The target is the pyrroloquinoline quinone biosynthesis protein PqqD from Lentisphaerota.

Target sequence: MFEFMQKRKSSGLDRRTSLMAIPVVNASVVSVPKKQGLEITLDVRRGDGFLARFQPPVMQRRVELDEIGAAVYGMIDGERSALDIVNWFVGQYKVNRREAELSCVEFLKSLAQRGVISIAVR

Starting minibinder sequence: ETLVEKIKKLAKKLKKKAKGNSKAYVSIVFITSEAQSLVSEAENGEDEVDEEELEDIAEVLEEFLDELD

In silico complex, binder last:
């Protein structure tokens, strides 16, 4: 039972996510500092394929990060793996590793899903 | 109950449990802030947030609650 639920959740999206994956900020992303964080703006294409001609060619997406999110985002340099970022988070904030892994990995996954970063495995 | 309403309830419960827990507090603030960002994007009707993203964050919040219990 639990294997079925876990398999359904991890199929497709999560198998490329690992602690060895290296996030890279996408070239079209613009970030602006805020008093308590960062605002990210990016151009998002509404997809490829047959129906793309019925969609706006480019849309703008805005993502707001608080101070912690901005700090984690700042660690993304195309050279640090997700594990490197987690290790930094644990040292920086003195938190339990498992919780740091859960939050950092979900954050990176969410940024990738929203088009802010790309995740490379090396 | 919508996924958005569920996420808001989970985040509120996590923030309450995080008070006084120095080893979990920053991680909880971080994940609940990400959850609020997704909720705000979904509520603004910009519609690039799909249900899978909302389901994923809800499951992470539930896993956090299990860790704290």

All structures and binding effects described here are computational predictions, with no experimental measurement behind them.

## Variant 1: E34K

The binder mutation E34K is predicted to be severely damaging. E34, in helix 2, lies against target F107 and hydrogen-bonds to S110, whereas the lysine variant cannot be placed reliably on the target. A positive charge may be unwelcome so near target R114. The starting design remains the parent sequence.

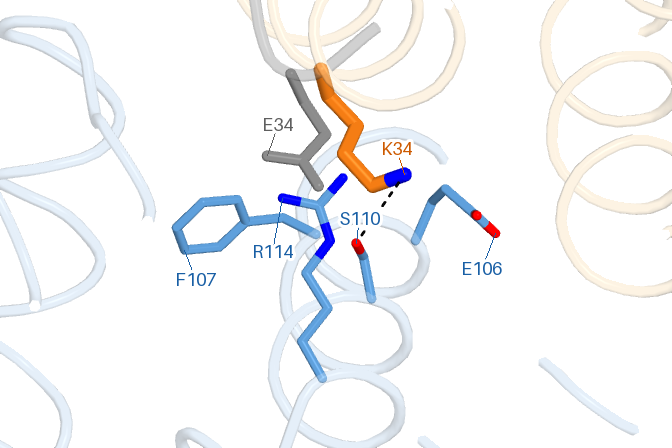
E34K near target F107, S110 and R114, with the old side chain gray, the new one orange and target residues blue. Here and below, any dashes link polar atoms that lie close in one sampled model; a bond that most other predictions lack is treated as absent in the text.

## Variant 2: E59Q

E59Q is predicted to be neutral. Glutamate in helix 3 forms a salt bridge with target K9, while uncharged glutamine only grazes R8. The bridge apparently contributes little, as is common for exposed ion pairs. The parent sequence keeps E59.

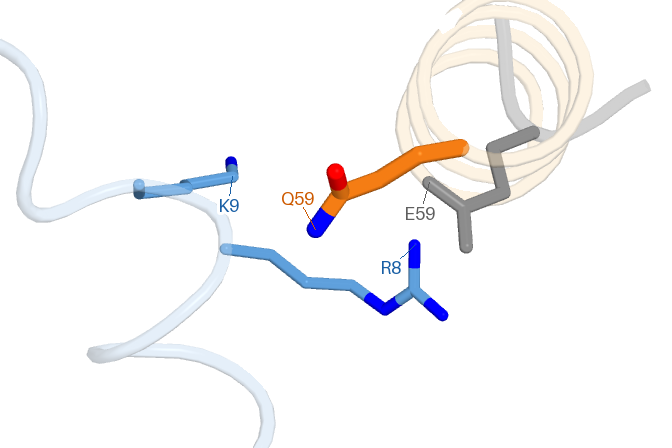
E59Q beside target R8 and K9.

## Variant 3: F30L

F30L is expected to enhance affinity. In helix 2, F30 sits in a largely hydrophobic pocket formed by target I68, G69, V72, F89, S103, C104 and F107. Leucine reaches all of these except G69, and binder S27 and E63 gain polar contacts with target S103 and R15. The smaller, more flexible side chain may let the helix seat more comfortably. L30 is carried forward.

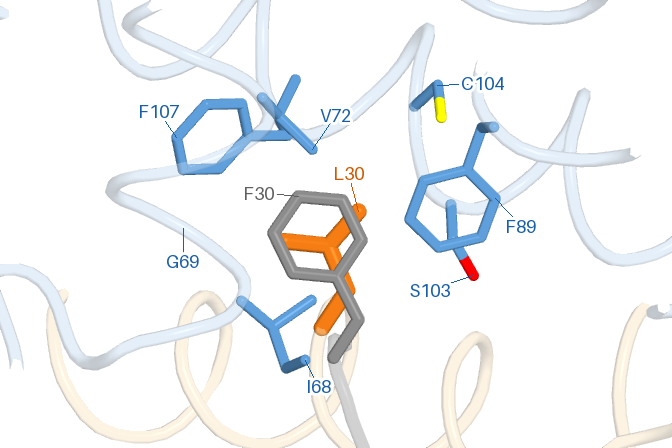
F30L among target I68, V72, F89, C104 and F107.

## Variant 4: E48S, D56Y, V60T, E67N

Together, E48S, D56Y, V60T and E67N are predicted to be advantageous. In helix 3, D56 hardly reaches the target, but tyrosine lies against E106, K109 and Q113 and hydrogen-bonds to E106. T60 retains valine's contact with target E106, loop residue S48 settles against R61, and N67 gives up a salt bridge with R98.

Tyrosine's broad ring and hydroxyl suit these long polar side chains, although no single mutation can be credited. All four enter the parent sequence.

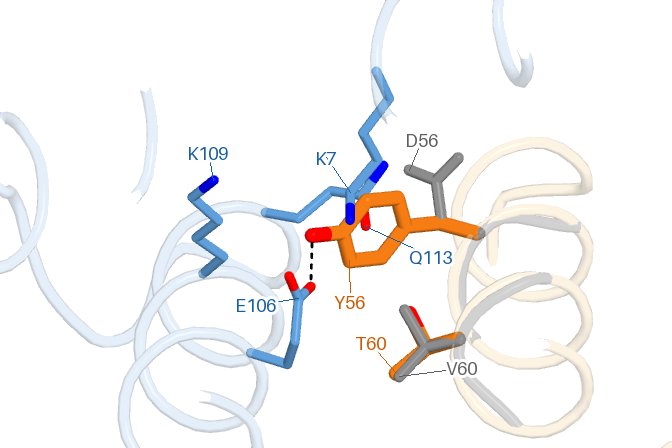
D56Y and V60T near target E106, K109 and Q113, with the old binder laid onto the new pose.

## Variant 5: L30F, E34L, T60V, F64I

Combining L30F, E34L, T60V and F64I gives a much poorer predicted binder, with no dependable pose. The mutations restore the bulkier pocket residue, remove the carboxylate that engages target S110 and R114, and alter helix 3 where it meets L102, S103 and E106. F30 and V60 both featured in the well-placed starting design, so suspicion falls more on E34L, F64I or the combination. None is kept.

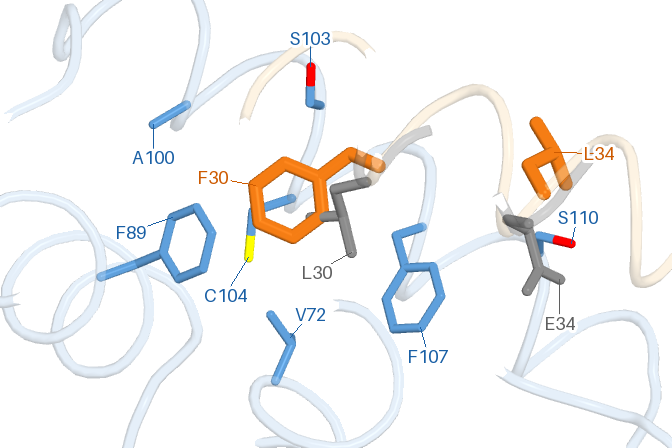
L30F and E34L near target V72, F89, F107 and S110.

## Variant 6: E41A, E53L, I57T

E41A, E53L and I57T are jointly predicted to be beneficial. A41 loses salt bridges to target R61 and R114, and L53 loses one to R61 while staying against Q113. Where I57 only brushed target S110, T57 rests against E106 and hydrogen-bonds to it.

The pose shifts, bringing binder loop residue E46 against R61. The loop may compensate for the lost bridges, but the three effects cannot be separated. This becomes the parent sequence.

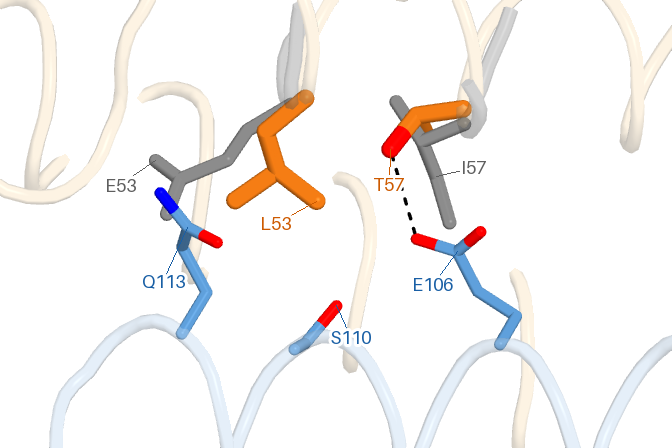
E53L and I57T near target E106, S110 and Q113, with the old binder laid onto the new pose.

## Variant 7: V26Y

V26Y is predicted to be tolerated, with no clear gain. Valine and tyrosine at this helix 2 position both touch target I68, F89 and Y93. The patch seems to have room for a ring without rewarding it, and V26 stays.

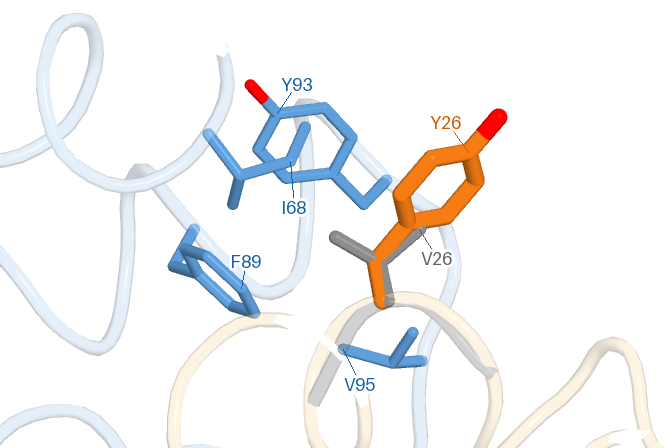
V26Y against target I68, F89 and Y93.

## Variant 8: K23R, E34L, E46D

The set K23R, E34L and E46D is expected to reduce affinity. R23 preserves a backbone hydrogen bond with target N96. L34 still lies against target F107 and S110 but cannot hydrogen-bond to the serine, and the shorter D46 bridges to R61 alone, losing R114. Either polar loss could account for the decline. The parent sequence is unchanged.

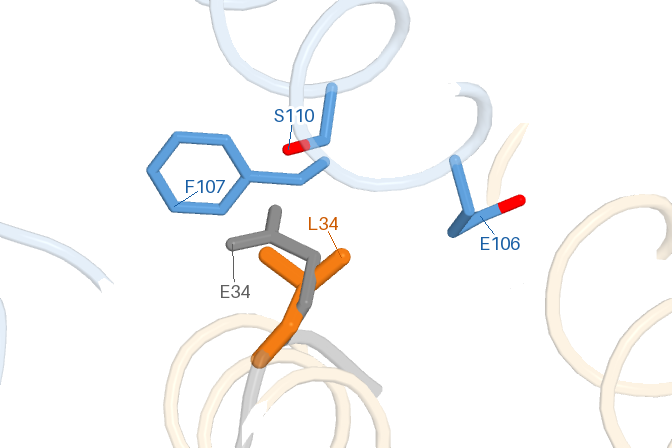
E34L beside target E106, F107 and S110.

## Variant 9: S37Q, L38W, D47R

S37Q, L38W and D47R together are expected to hurt considerably. In helix 2, Q37 keeps the hydrogen bond to target R114 and adds one to the target's E64 backbone, while W38 trades contact with S110 for Q113 and R114.

In the loop, R47 finds no lasting partner, and both D47's and E46's salt bridges to target R61 disappear. Charge repulsion is a plausible cause, though tryptophan's bulk may contribute. The variant is dropped.

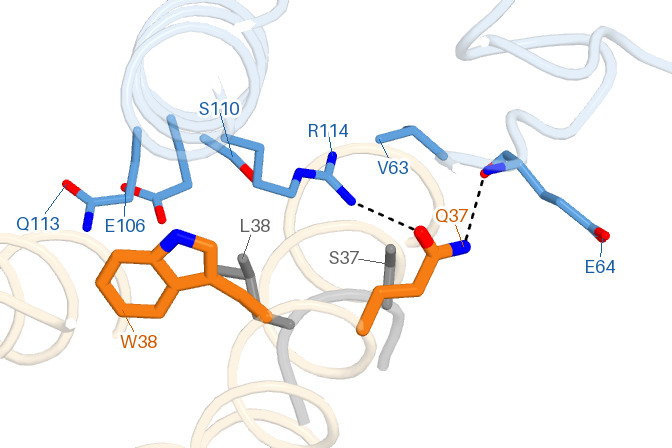
L38W and S37Q near target E64, S110, Q113 and R114.

## Variant 10: K23R

On its own, K23R is predicted to be neutral. This loop position bonds to target N96 through the backbone, which lysine and arginine do equally well. That points to E34L, E46D or both as the problem in variant 8. K23 remains.

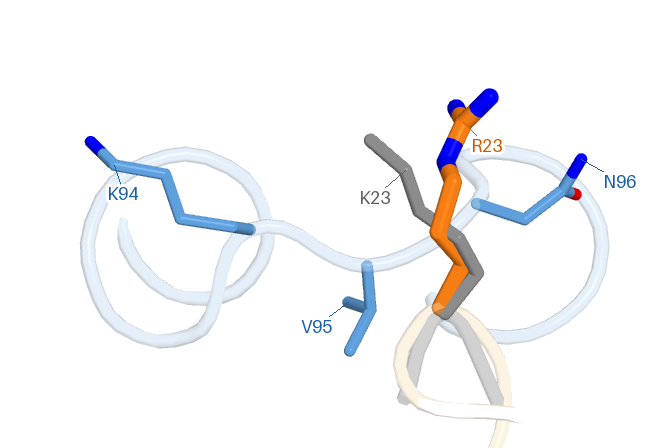
K23R beside target K94, V95 and N96.

## Variant 11: A24N, V26F, E34L, F64Y

A24N, V26F, E34L and F64Y make a far poorer predicted binder. N24 makes fuller contact with target E99, F26 exchanges F89 for V95, and Y64 adds hydrogen bonds to E99 and S103. However, L34 again lacks the bond to target S110, and binder E46 loses its bridge to R114. E34L recurs in unfavorable variants, which is suggestive, but it always has company. The parent sequence stands.

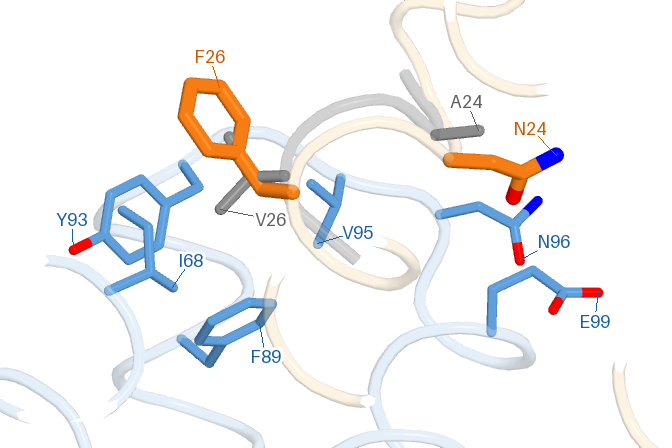
V26F and A24N near target I68, F89, Y93, V95 and E99.

## Variant 12: L68E

L68E is predicted to be deleterious. Binder L68, at the end of helix 3, only skims target E99. Glutamate makes no persistent contact, and the distant backbone bond between binder K23 and target N96 is lost. Repulsion from E99 or looser packing within the binder could be responsible, but the contacts do not settle this. L68 is retained.

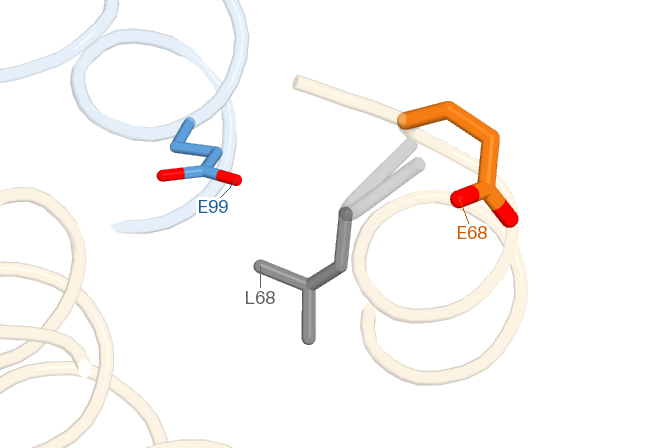
Binder L68E near target E99.

## Variant 13: I31M, E46K, L53F, T57V

The combination of I31M, E46K, L53F and T57V is expected to reduce affinity sharply. M31 extends its reach to target L102, and F53 to K109 and S110. Yet K46 gives up the salt bridges to target R61 and R114, and V57 lacks the hydroxyl that bonded to E106. The added nonpolar contact apparently cannot offset these losses, and none of the mutations is adopted.

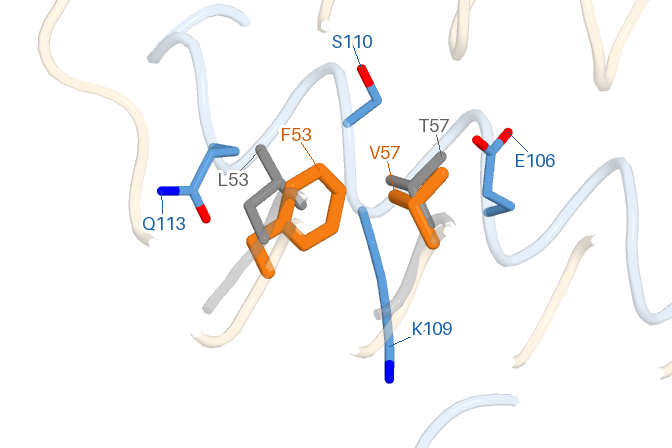
L53F and T57V near target E106, K109, S110 and Q113.

## Variant 14: L30F, I31V, E34K, L38F

L30F, I31V, E34K and L38F are predicted to be highly damaging, leaving no trustworthy pose. All four alter the face of helix 2 that meets the target pocket and neighboring S103, E106 and S110. E34K alone had a similar effect in variant 1, and L30F undoes an earlier gain, so these are the likeliest causes. The parent sequence is retained.

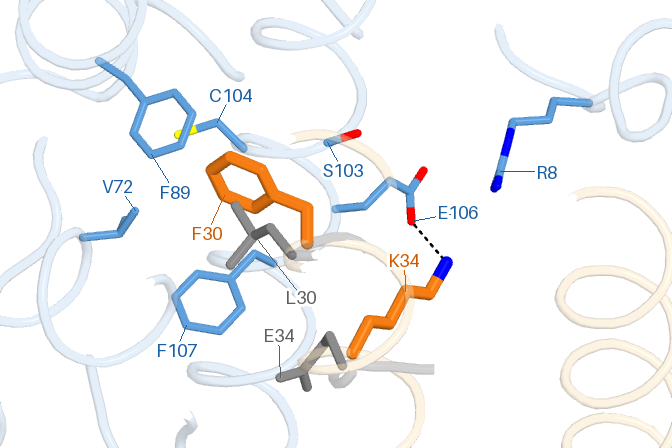
L30F and E34K near target V72, F89, C104 and F107.

## Variant 15: S33N, E46N, L53Q

S33N, E46N and L53Q are expected to hurt substantially. N33 maintains serine's hydrogen bond to target D66, but uncharged N46 loses both arginine salt bridges, and Q53 no longer holds against Q113. Binder S37 also loses its bond to target R114. Weaker anchoring around the arginines is a reasonable inference, and the variant is set aside.

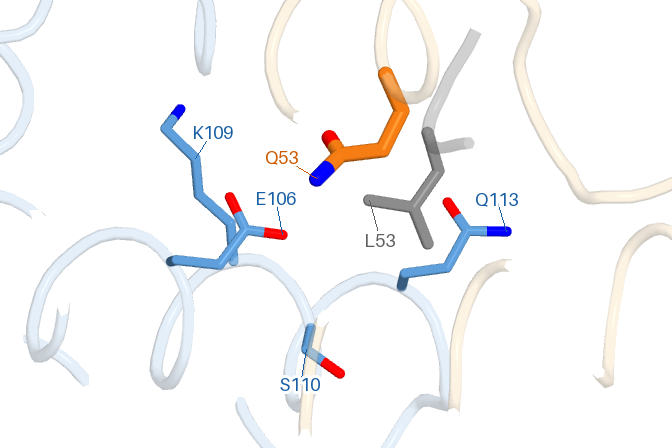
L53Q near target K109, S110 and Q113.

## Variant 16: S48L

S48L yields a poorer predicted binder. Both residues make a backbone hydrogen bond to target Q113, but with leucine, binder E46 loses its bridge to R114 while E34 gains one. The larger side chain may disturb the loop's arrangement. S48 stays.

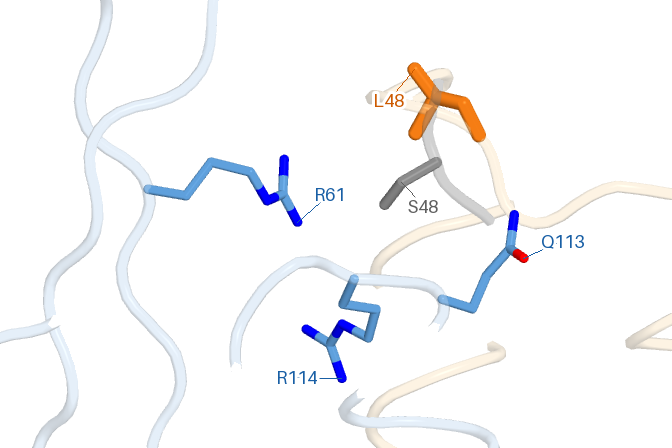
S48L near target R61, Q113 and R114.

## What the target favors

The best design is variant 6, a far better predicted binder than the starting design. It carries F30L, E41A, E48S, E53L, D56Y, I57T, V60T and E67N.

Final sequence: ETLVEKIKKLAKKLKKKAKGNSKAYVSIVLITSEAQSLVSAAENGEDSVDEELLEYTAETLEEFLDNLD

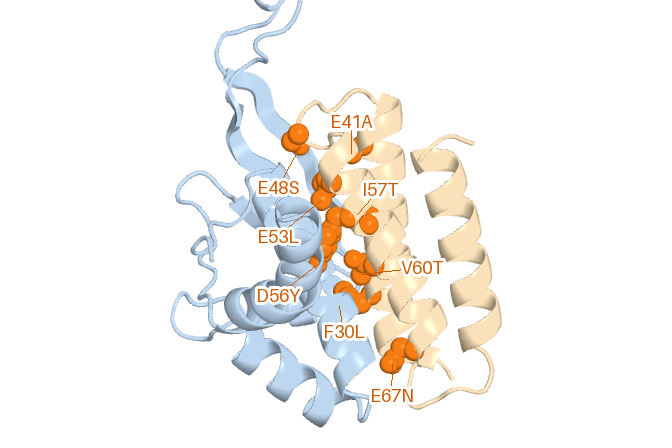
The final complex, with the target pale blue, the binder pale orange and side chains that differ from the start as orange spheres.

The predictions favor a hydrophobic anchor at binder position 30, with leucine preferred to phenylalanine in the pocket lined by target I68, V72, F89 and F107. Nearby position 26 accepts valine or tyrosine.

Around this core, they favor glutamate at binder position 34, bonded to target S110, and an acidic loop, with E46 and D47 facing R61 and E46 also reaching R114. In helix 3, Y56 and T57 against target E106 and L53 against Q113 belong to favorable combinations, though none was tested alone.

The predictions argue against lysine at position 34, leucine at 48 and glutamate at 68. With less certainty, they also disfavor leucine at 34 and any weakening or reversal of the loop's salt bridges, even when other mutations add contact.